# Side-chain swaps in a nanobody designed against the XisI protein

The target was the XisI protein from Roseofilum, possibly a single domain of it.

Target sequence: MATLEHLRSAVIQILEELYHYNTSRQEKDVFSEIILDKERDHYLLLDVGWKGKQYIYDSFIHMDIKDGKIWVQRNFTDVDLGEKLAAMGVKKQDIVLGLHSPFIRQFSDYGGV

Starting nanobody (VHH), numbered sequentially along the chain: QVQLVESGGGLVRPGGSLRLSCAASGSDFDIYAMGWYRQAPGKQRELVARITAVGTPLYADSVKGRFTISRDNAKNAVYLQMNSLKPEDTAVYYCNADRLFNPSENYWGQGTQVTVSS

In silico complex, binder last:
């Protein structure tokens, strides 16, 4: 069983790597922001700014840790967060695809709370 | 393409130490996250330690405080210092290189045996 500190380290490491990738490719008036709330275990990566006339405010990755499990609440990237977390030593049963309904989760290899 | 060669395995008594090395050749080493994984007979391969391209480490709970991962980008090498070894650390240890945002770039070495026995 992975400790809470291990779960936090895995989530933070993924977000930091994606943050650095995004900021190297960022559009002129759109900025990525990384949010690490270690007190309440909310972890976000979002874009804020302007693309031409369009205002951008988009949290494209959101993960929480609750009750010893990592909840993938939003993933608008091509990265398979579940498989990456598993490769970093998080058991699949401790990964919850929160962006899927509880019914849909029953058919995955991940946890179904 | 990246090729990885592990070394430094062997037989050691409980409480002893070993230092594993992984030499990388081929593509640019400094863009990869590097890792050590291990597999004991009849068990699945599991993470031991991972270090990002910029040097941030991550350890499995079972080895935290006993093992230290480090990298030397000038020598294209990653190391695993293993202290206070226990019989349950007995496994084949594999070096890994990956890139989070490019999933097709995931490379493995052939492994080095570590045996901890009295």
């Amino acid at each position: 069983m992975a400790t809470l500190e291990h779960l936090r380290s895995a989530v933070i490491q993924i977000l930091e790597e994606l943050y650095h990738y995004n900021t190297s490719r960022q559009e002129k008036d759109v900025f990525s922001e990384i949010i690490l709330d270690k007190e309440r275990d909310h972890y976000l990566l979002l874009d804020v700014g302007w693309k031409g006339k369009q205002y951008i405010y988009d949290s494209f990755i959101h993960m929480d840790i609750k009750d010893g499990k990592i909840w993938v609440q939003r993933n608008f990237t091509d990265v398979d967060l579940g498989e990456k977390l598993a490769a970093m030593g998080v058991k699949k049963q401790d990964i919850v695809l929160g962006l899927h309904s509880p019914f849909i989760r029953q058919f995955s290899d991940y946890g179904g709370v | 393409q990246v090729q990885l060669v592990e070394s430094g395995g062997g037989l050691v008594r409980p409480g002893g130490s070993l230092r594993l090395s992984c030499a990388a050749s081929g593509s640019d080493f400094d863009i990869y996250a590097m890792g050590w994984y291990r597999q004991a007979p009849g068990k699945q391969r599991e993470l031991v330690a991972r270090i990002t391209a910029v040097g941030t480490p991550l350890y499995a709970d079972s080895v935290k405080g006993r093992f230290t991962i480090s990298r030397d980008n000038a020598k294209n090498a990653v190391y695993l210092q293993m202290n206070s070894l226990k019989p349950e650390d007995t496994a084949v240890y594999y070096c890994n290189a990956d890139r989070l945002f490019n999933p097709s770039e995931n490379y493995w070495g052939q492994g080095t045996q570590v045996t901890v026995s009295s």

Nothing was measured in the laboratory: all structures and effects on binding are computed predictions.

## CDR2 and CDR3 along the target's first helix

With R50K, L100H and F101R together, the complex was predicted to be more loosely bound than the starting design. In CDR2, R50 had formed a salt bridge with target E17 and a hydrogen bond with Q13. In CDR3, L100 had rested against target I14, E17, L18 and K84, and F101 against Y21. The variant could not be placed reliably. Shortening the basic side chain or putting polar groups on a largely nonpolar patch may have hurt, but the effects could not be separated.

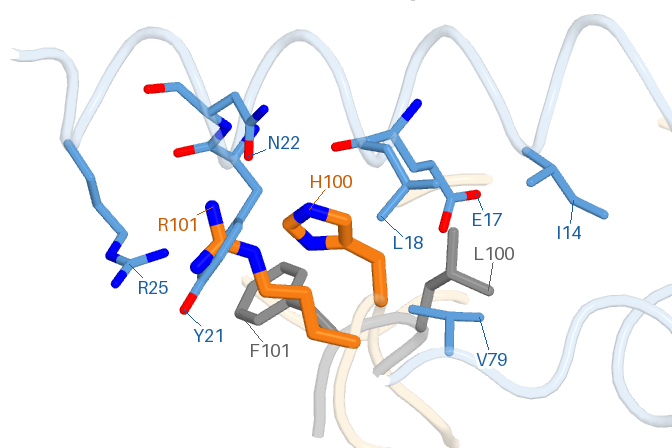
F101R and L100H, overlaid on the earlier pose near target I14, E17, L18 and Y21, with old side chains gray, new ones orange and target residues blue. Only one of the repeated predictions is pictured each time, with dashes for its possible hydrogen bonds; the text counts only contacts that most of the models share.

The L58V variant was predicted to bind less avidly than the best design so far. L58, in CDR2, had lain against target H6, S9 and M88, and with valine no dependable pose emerged. Valine is also hydrophobic, but being shorter and branched near the backbone, it probably could not span this surface.

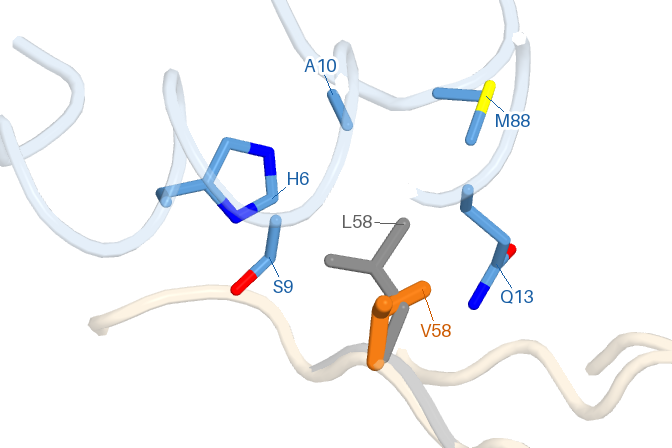
L58V, overlaid on the earlier pose beside target H6, S9, A10, Q13 and M88.

Introduced into the best design so far, F101L produced no net change in predicted binding. Leucine kept the contact with target Y21 and also met L18 and V79, suggesting that an aliphatic group could stand in for the ring. F101 was retained.

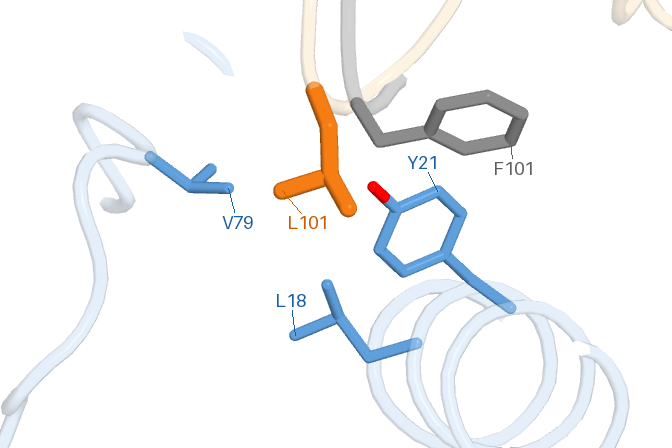
F101L beside target L18, Y21 and V79.

With L58Y, Y59N and R99F, the modelled complex seemed more loosely bound. These swaps replaced the leucine lying on target M88, a CDR2 residue whose backbone hydrogen-bonded to target H6, and a CDR3 arginine that only grazed target K84. The resulting pose was uncertain. Tyrosine may have fitted poorly at 58, although any of the swaps could have been responsible.

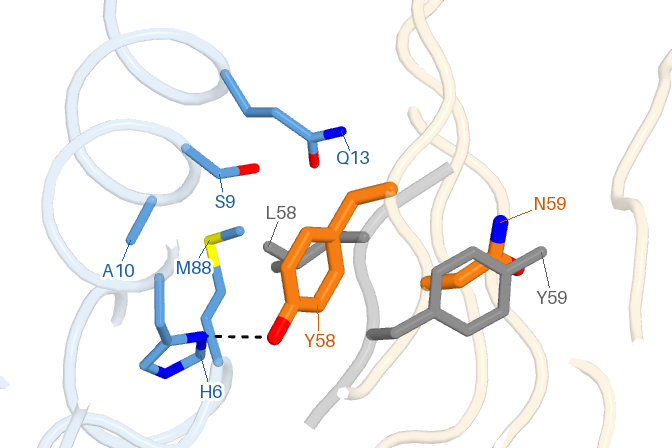
L58Y and Y59N near target H6, S9, A10, Q13 and M88.

The T56V variant was expected to bind less avidly than the best design so far, and its position on the target was unresolved. T56, in CDR2, had hydrogen-bonded to target Q13 through its backbone, which valine could also do, so that contact did not explain the loss. Since the side chains are similar in shape, the missing hydroxyl was a plausible cause.

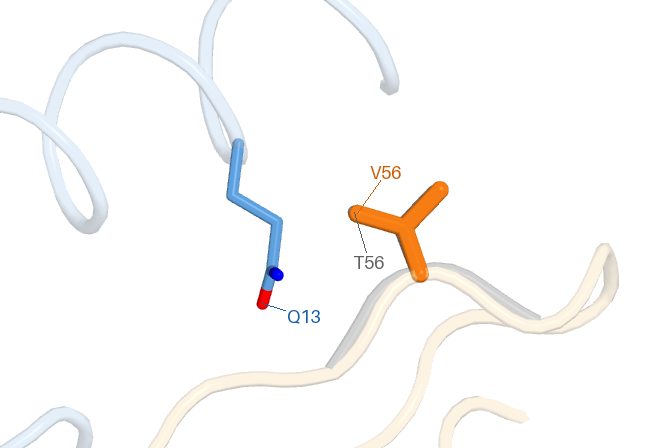
T56V, overlaid on the earlier pose beside target Q13.

F101N produced a loss in predicted binding. The ring that had rested on target Y21 became a small polar amide, and no reliable pose was found. Given that leucine had been tolerated, position 101 appeared to need hydrophobic bulk more than aromaticity.

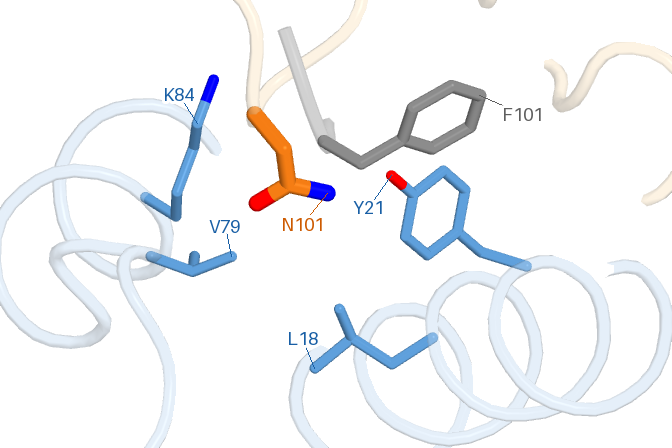
F101N, overlaid on the earlier pose near target L18, Y21, V79 and K84.

With P57T, L58H and L100N, the complex again seemed more loosely bound in the model, with no well-defined pose. P57, in CDR2, had only brushed target Q13, whereas both leucines had packed against the target. Making them polar probably cost nonpolar contact, though removing proline could also have loosened the loop. The starting design remained the best so far.

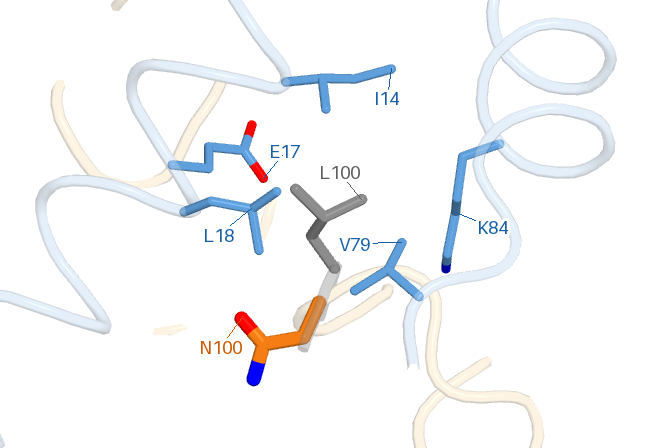
L100N, overlaid on the earlier pose near target I14, E17, L18, V79 and K84.

## The CDR2 tip and the CDR3 patch

The V54L variant was predicted to bind more avidly than the best design so far. V54, at the tip of CDR2, had made no persistent contact, but the longer leucine reached target H20. Elsewhere, binder T56 gained a hydrogen bond to target E16, and binder L58 met target A10, suggesting that the loop had settled more closely on the helix. V54L was carried forward.

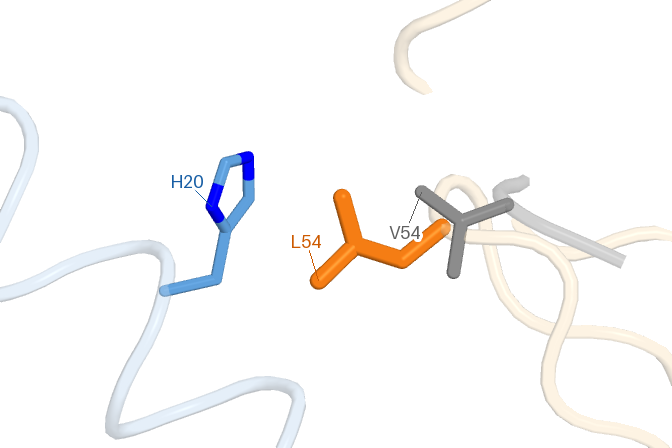
V54L beside target H20.

Introduced together, A53V, Y59I and L100W produced a gain in predicted binding. In CDR2, V53 reached target H20, where alanine had made no lasting contact, while I59 only skimmed H6 in place of the earlier backbone hydrogen bond. W100 covered target I14, E17, V79 and K84, as leucine had by then, but not L18.

Binder R50 now also packed against target Q13, and binder T52 moved from E17 to E16, gaining a hydrogen bond there. Binder L54 left H20, and framework Y37 lost its hydrogen bond to the backbone of target A87. The broad indole plausibly suited the nonpolar patch, but no single swap could be credited. All three were kept.

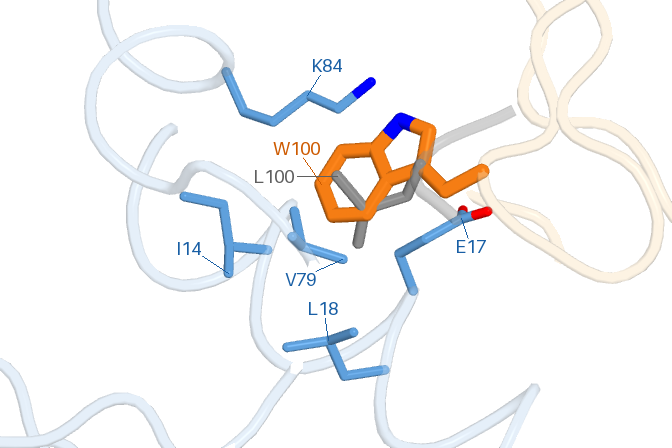
L100W beside target I14, E17, L18, V79 and K84.

## Edges of the interface near target H6, H20 and Y21

With I59P, the complex was predicted to be far more loosely bound and could not be positioned with confidence. Because I59 had made only marginal contact with target H6, the cause probably lay in the backbone. Proline lacks an amide hydrogen and restricts backbone angles, which could have distorted the strand carrying L58.

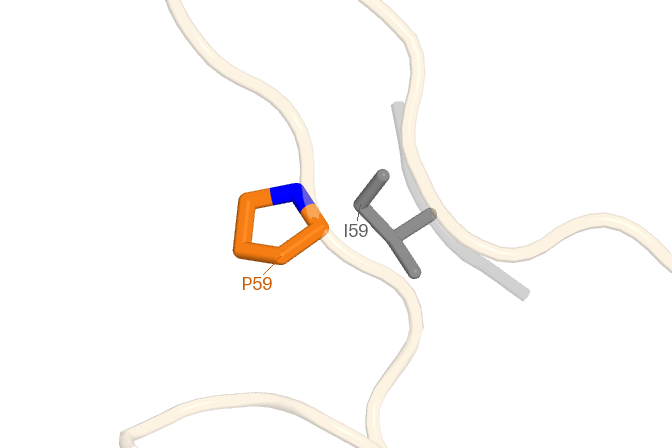
I59P, with no target residue close enough to be drawn.

The N102S variant was expected to bind more avidly than the best design so far. N102, in CDR3, had both packed against and hydrogen-bonded to target Y21. Serine kept only the packing, while binder F101 gained contact with target E17. The smaller residue may have let the loop shift favorably, though the contacts did not fully explain the gain. N102S was carried forward.

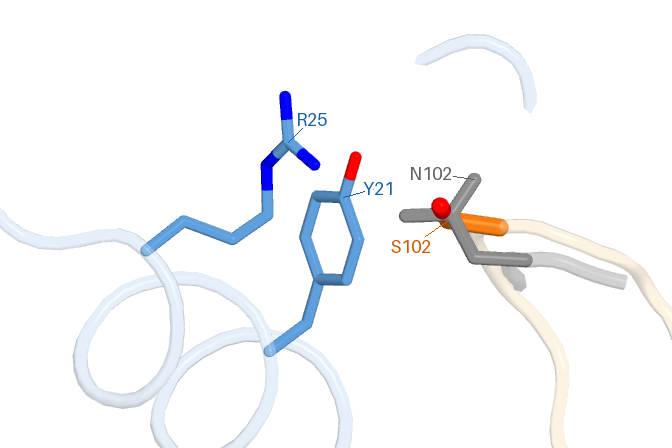
N102S near target Y21 and R25.

L54Y produced a gain in computed binding. L54 had by now come to lie against target E16 and Y19. Tyrosine kept these contacts and added H20, which I31 in the binder's CDR1 also reached. A large, flat ring probably suited this stretch of helix, which presents aromatic side chains of its own. L54Y was kept.

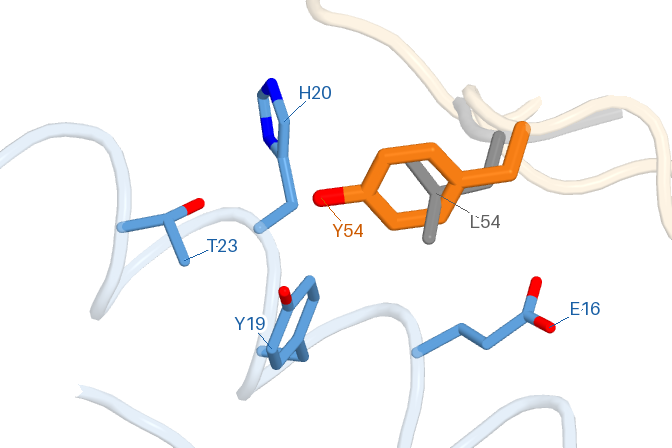
L54Y beside target E16, Y19, H20 and T23.

## Polar contacts and neighboring positions

With T52W, the modelled complex seemed far more loosely bound. T52, in CDR2, had fitted against target Q13 and E16 and hydrogen-bonded to the latter. Tryptophan gave no credible pose, probably because it removed the hydroxyl and forced a bulky ring into a close-fitting site.

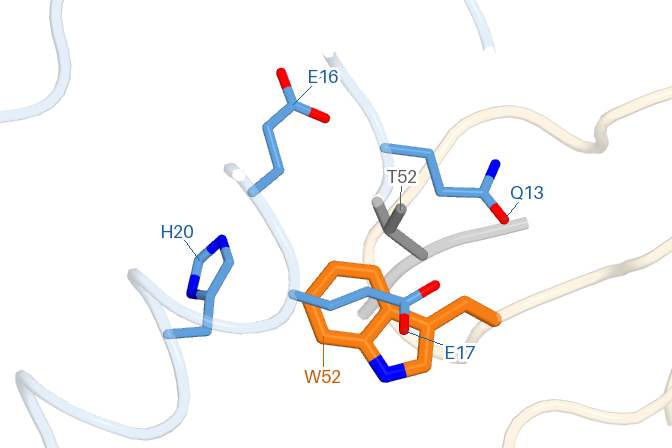
T52W near target Q13, E16, E17 and H20.

The S102H variant was predicted to bind about as well as the best design so far. Serine had touched target Y21, whereas histidine made no persistent contact. That contact therefore seemed dispensable, and small size alone could not explain serine's advantage over asparagine. S102 was retained.

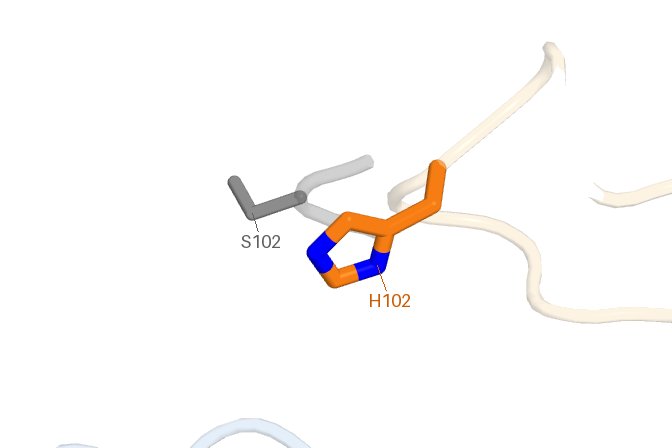
S102H, with the earlier binder overlaid on the new pose and no target residue close enough to be drawn.

R50Y produced a loss in predicted binding. Arginine's salt bridge with target E17 and its contacts with Q13 disappeared, and tyrosine lay against M88 instead. Framework Y37 and L47 regained contact with target A87 and G89, respectively. Binder T52 traded its hydrogen bond to target E16 for one to E17, and binder I31 left H20. The new contacts apparently did not compensate for the lost charge pair and the accompanying shift, so R50 stayed.

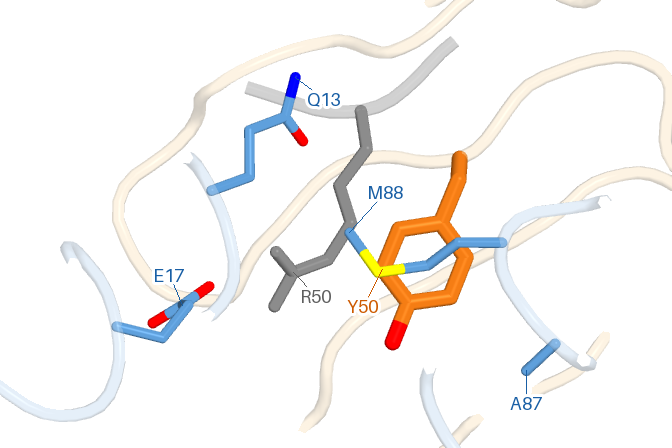
R50Y near target Q13, E17, A87 and M88.

With D30V, L58N and D98S, the complex was predicted to be far more loosely bound, and no stable placement was found. D30 in CDR1 and D98 in CDR3 had only grazed target H20 and E17, respectively, while L58 had covered H6, S9, A10, Q13 and M88. Loss of the leucine was the likeliest cause, consistent with every other variant at 58, although the aspartates may have helped shape their loops.

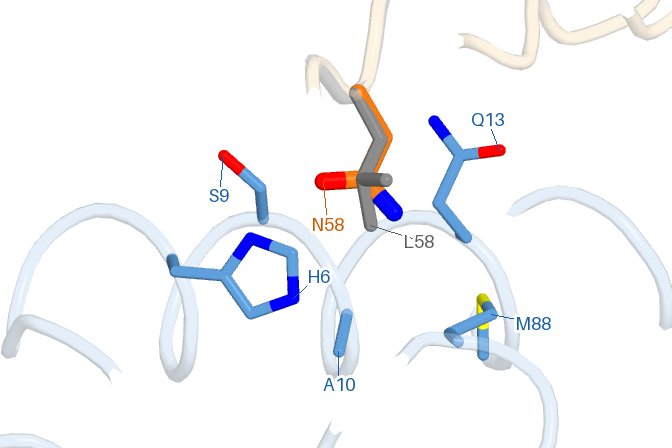
L58N, overlaid on the earlier pose beside target H6, S9, A10, Q13 and M88.

## The interface as a whole

The best design overall carried A53V, V54Y, Y59I, L100W and N102S. It was predicted to bind far better than the starting nanobody, with a confidently modelled interface.

Final sequence: QVQLVESGGGLVRPGGSLRLSCAASGSDFDIYAMGWYRQAPGKQRELVARITVYGTPLIADSVKGRFTISRDNAKNAVYLQMNSLKPEDTAVYYCNADRWFSPSENYWGQGTQVTVSS

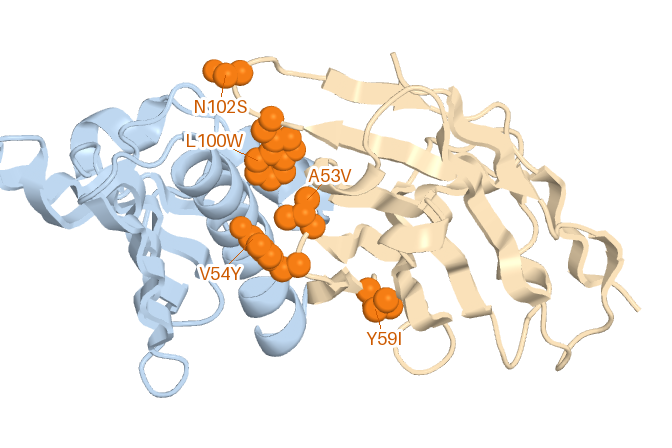
The final complex, with the target pale blue, the binder pale orange and side chains that differ from the start shown as orange spheres.

The predictions favored a binder that followed the target's first helix, with a polar center flanked by nonpolar packing. At the center, they favored arginine at binder position 50 for target Q13 and E17, and threonines at 52 and 56, both hydrogen-bonded to target E16. On one flank, leucine at 58 covered the surface around target A10 and M88. Beside it, the backbone of binder I59 again hydrogen-bonded to target H6 in the final model, and framework D61 to target T3.

On the other flank, the predictions favored tyrosine at binder position 54 against target E16, Y19 and H20, and a sizeable hydrophobic residue at 101 against target L18, Y21 and V79. Valine at 53 and tryptophan at 100 were compatible with better predicted binding, although neither was tested alone, and serine or histidine served at 102. The predictions argued against replacing R50 with tyrosine, adding bulk at 52, removing the hydroxyl at 56, shortening L58 or placing proline at 59. Polar residues at 101 were also disfavored, as they were at 58 and 100, though there only in combined swaps.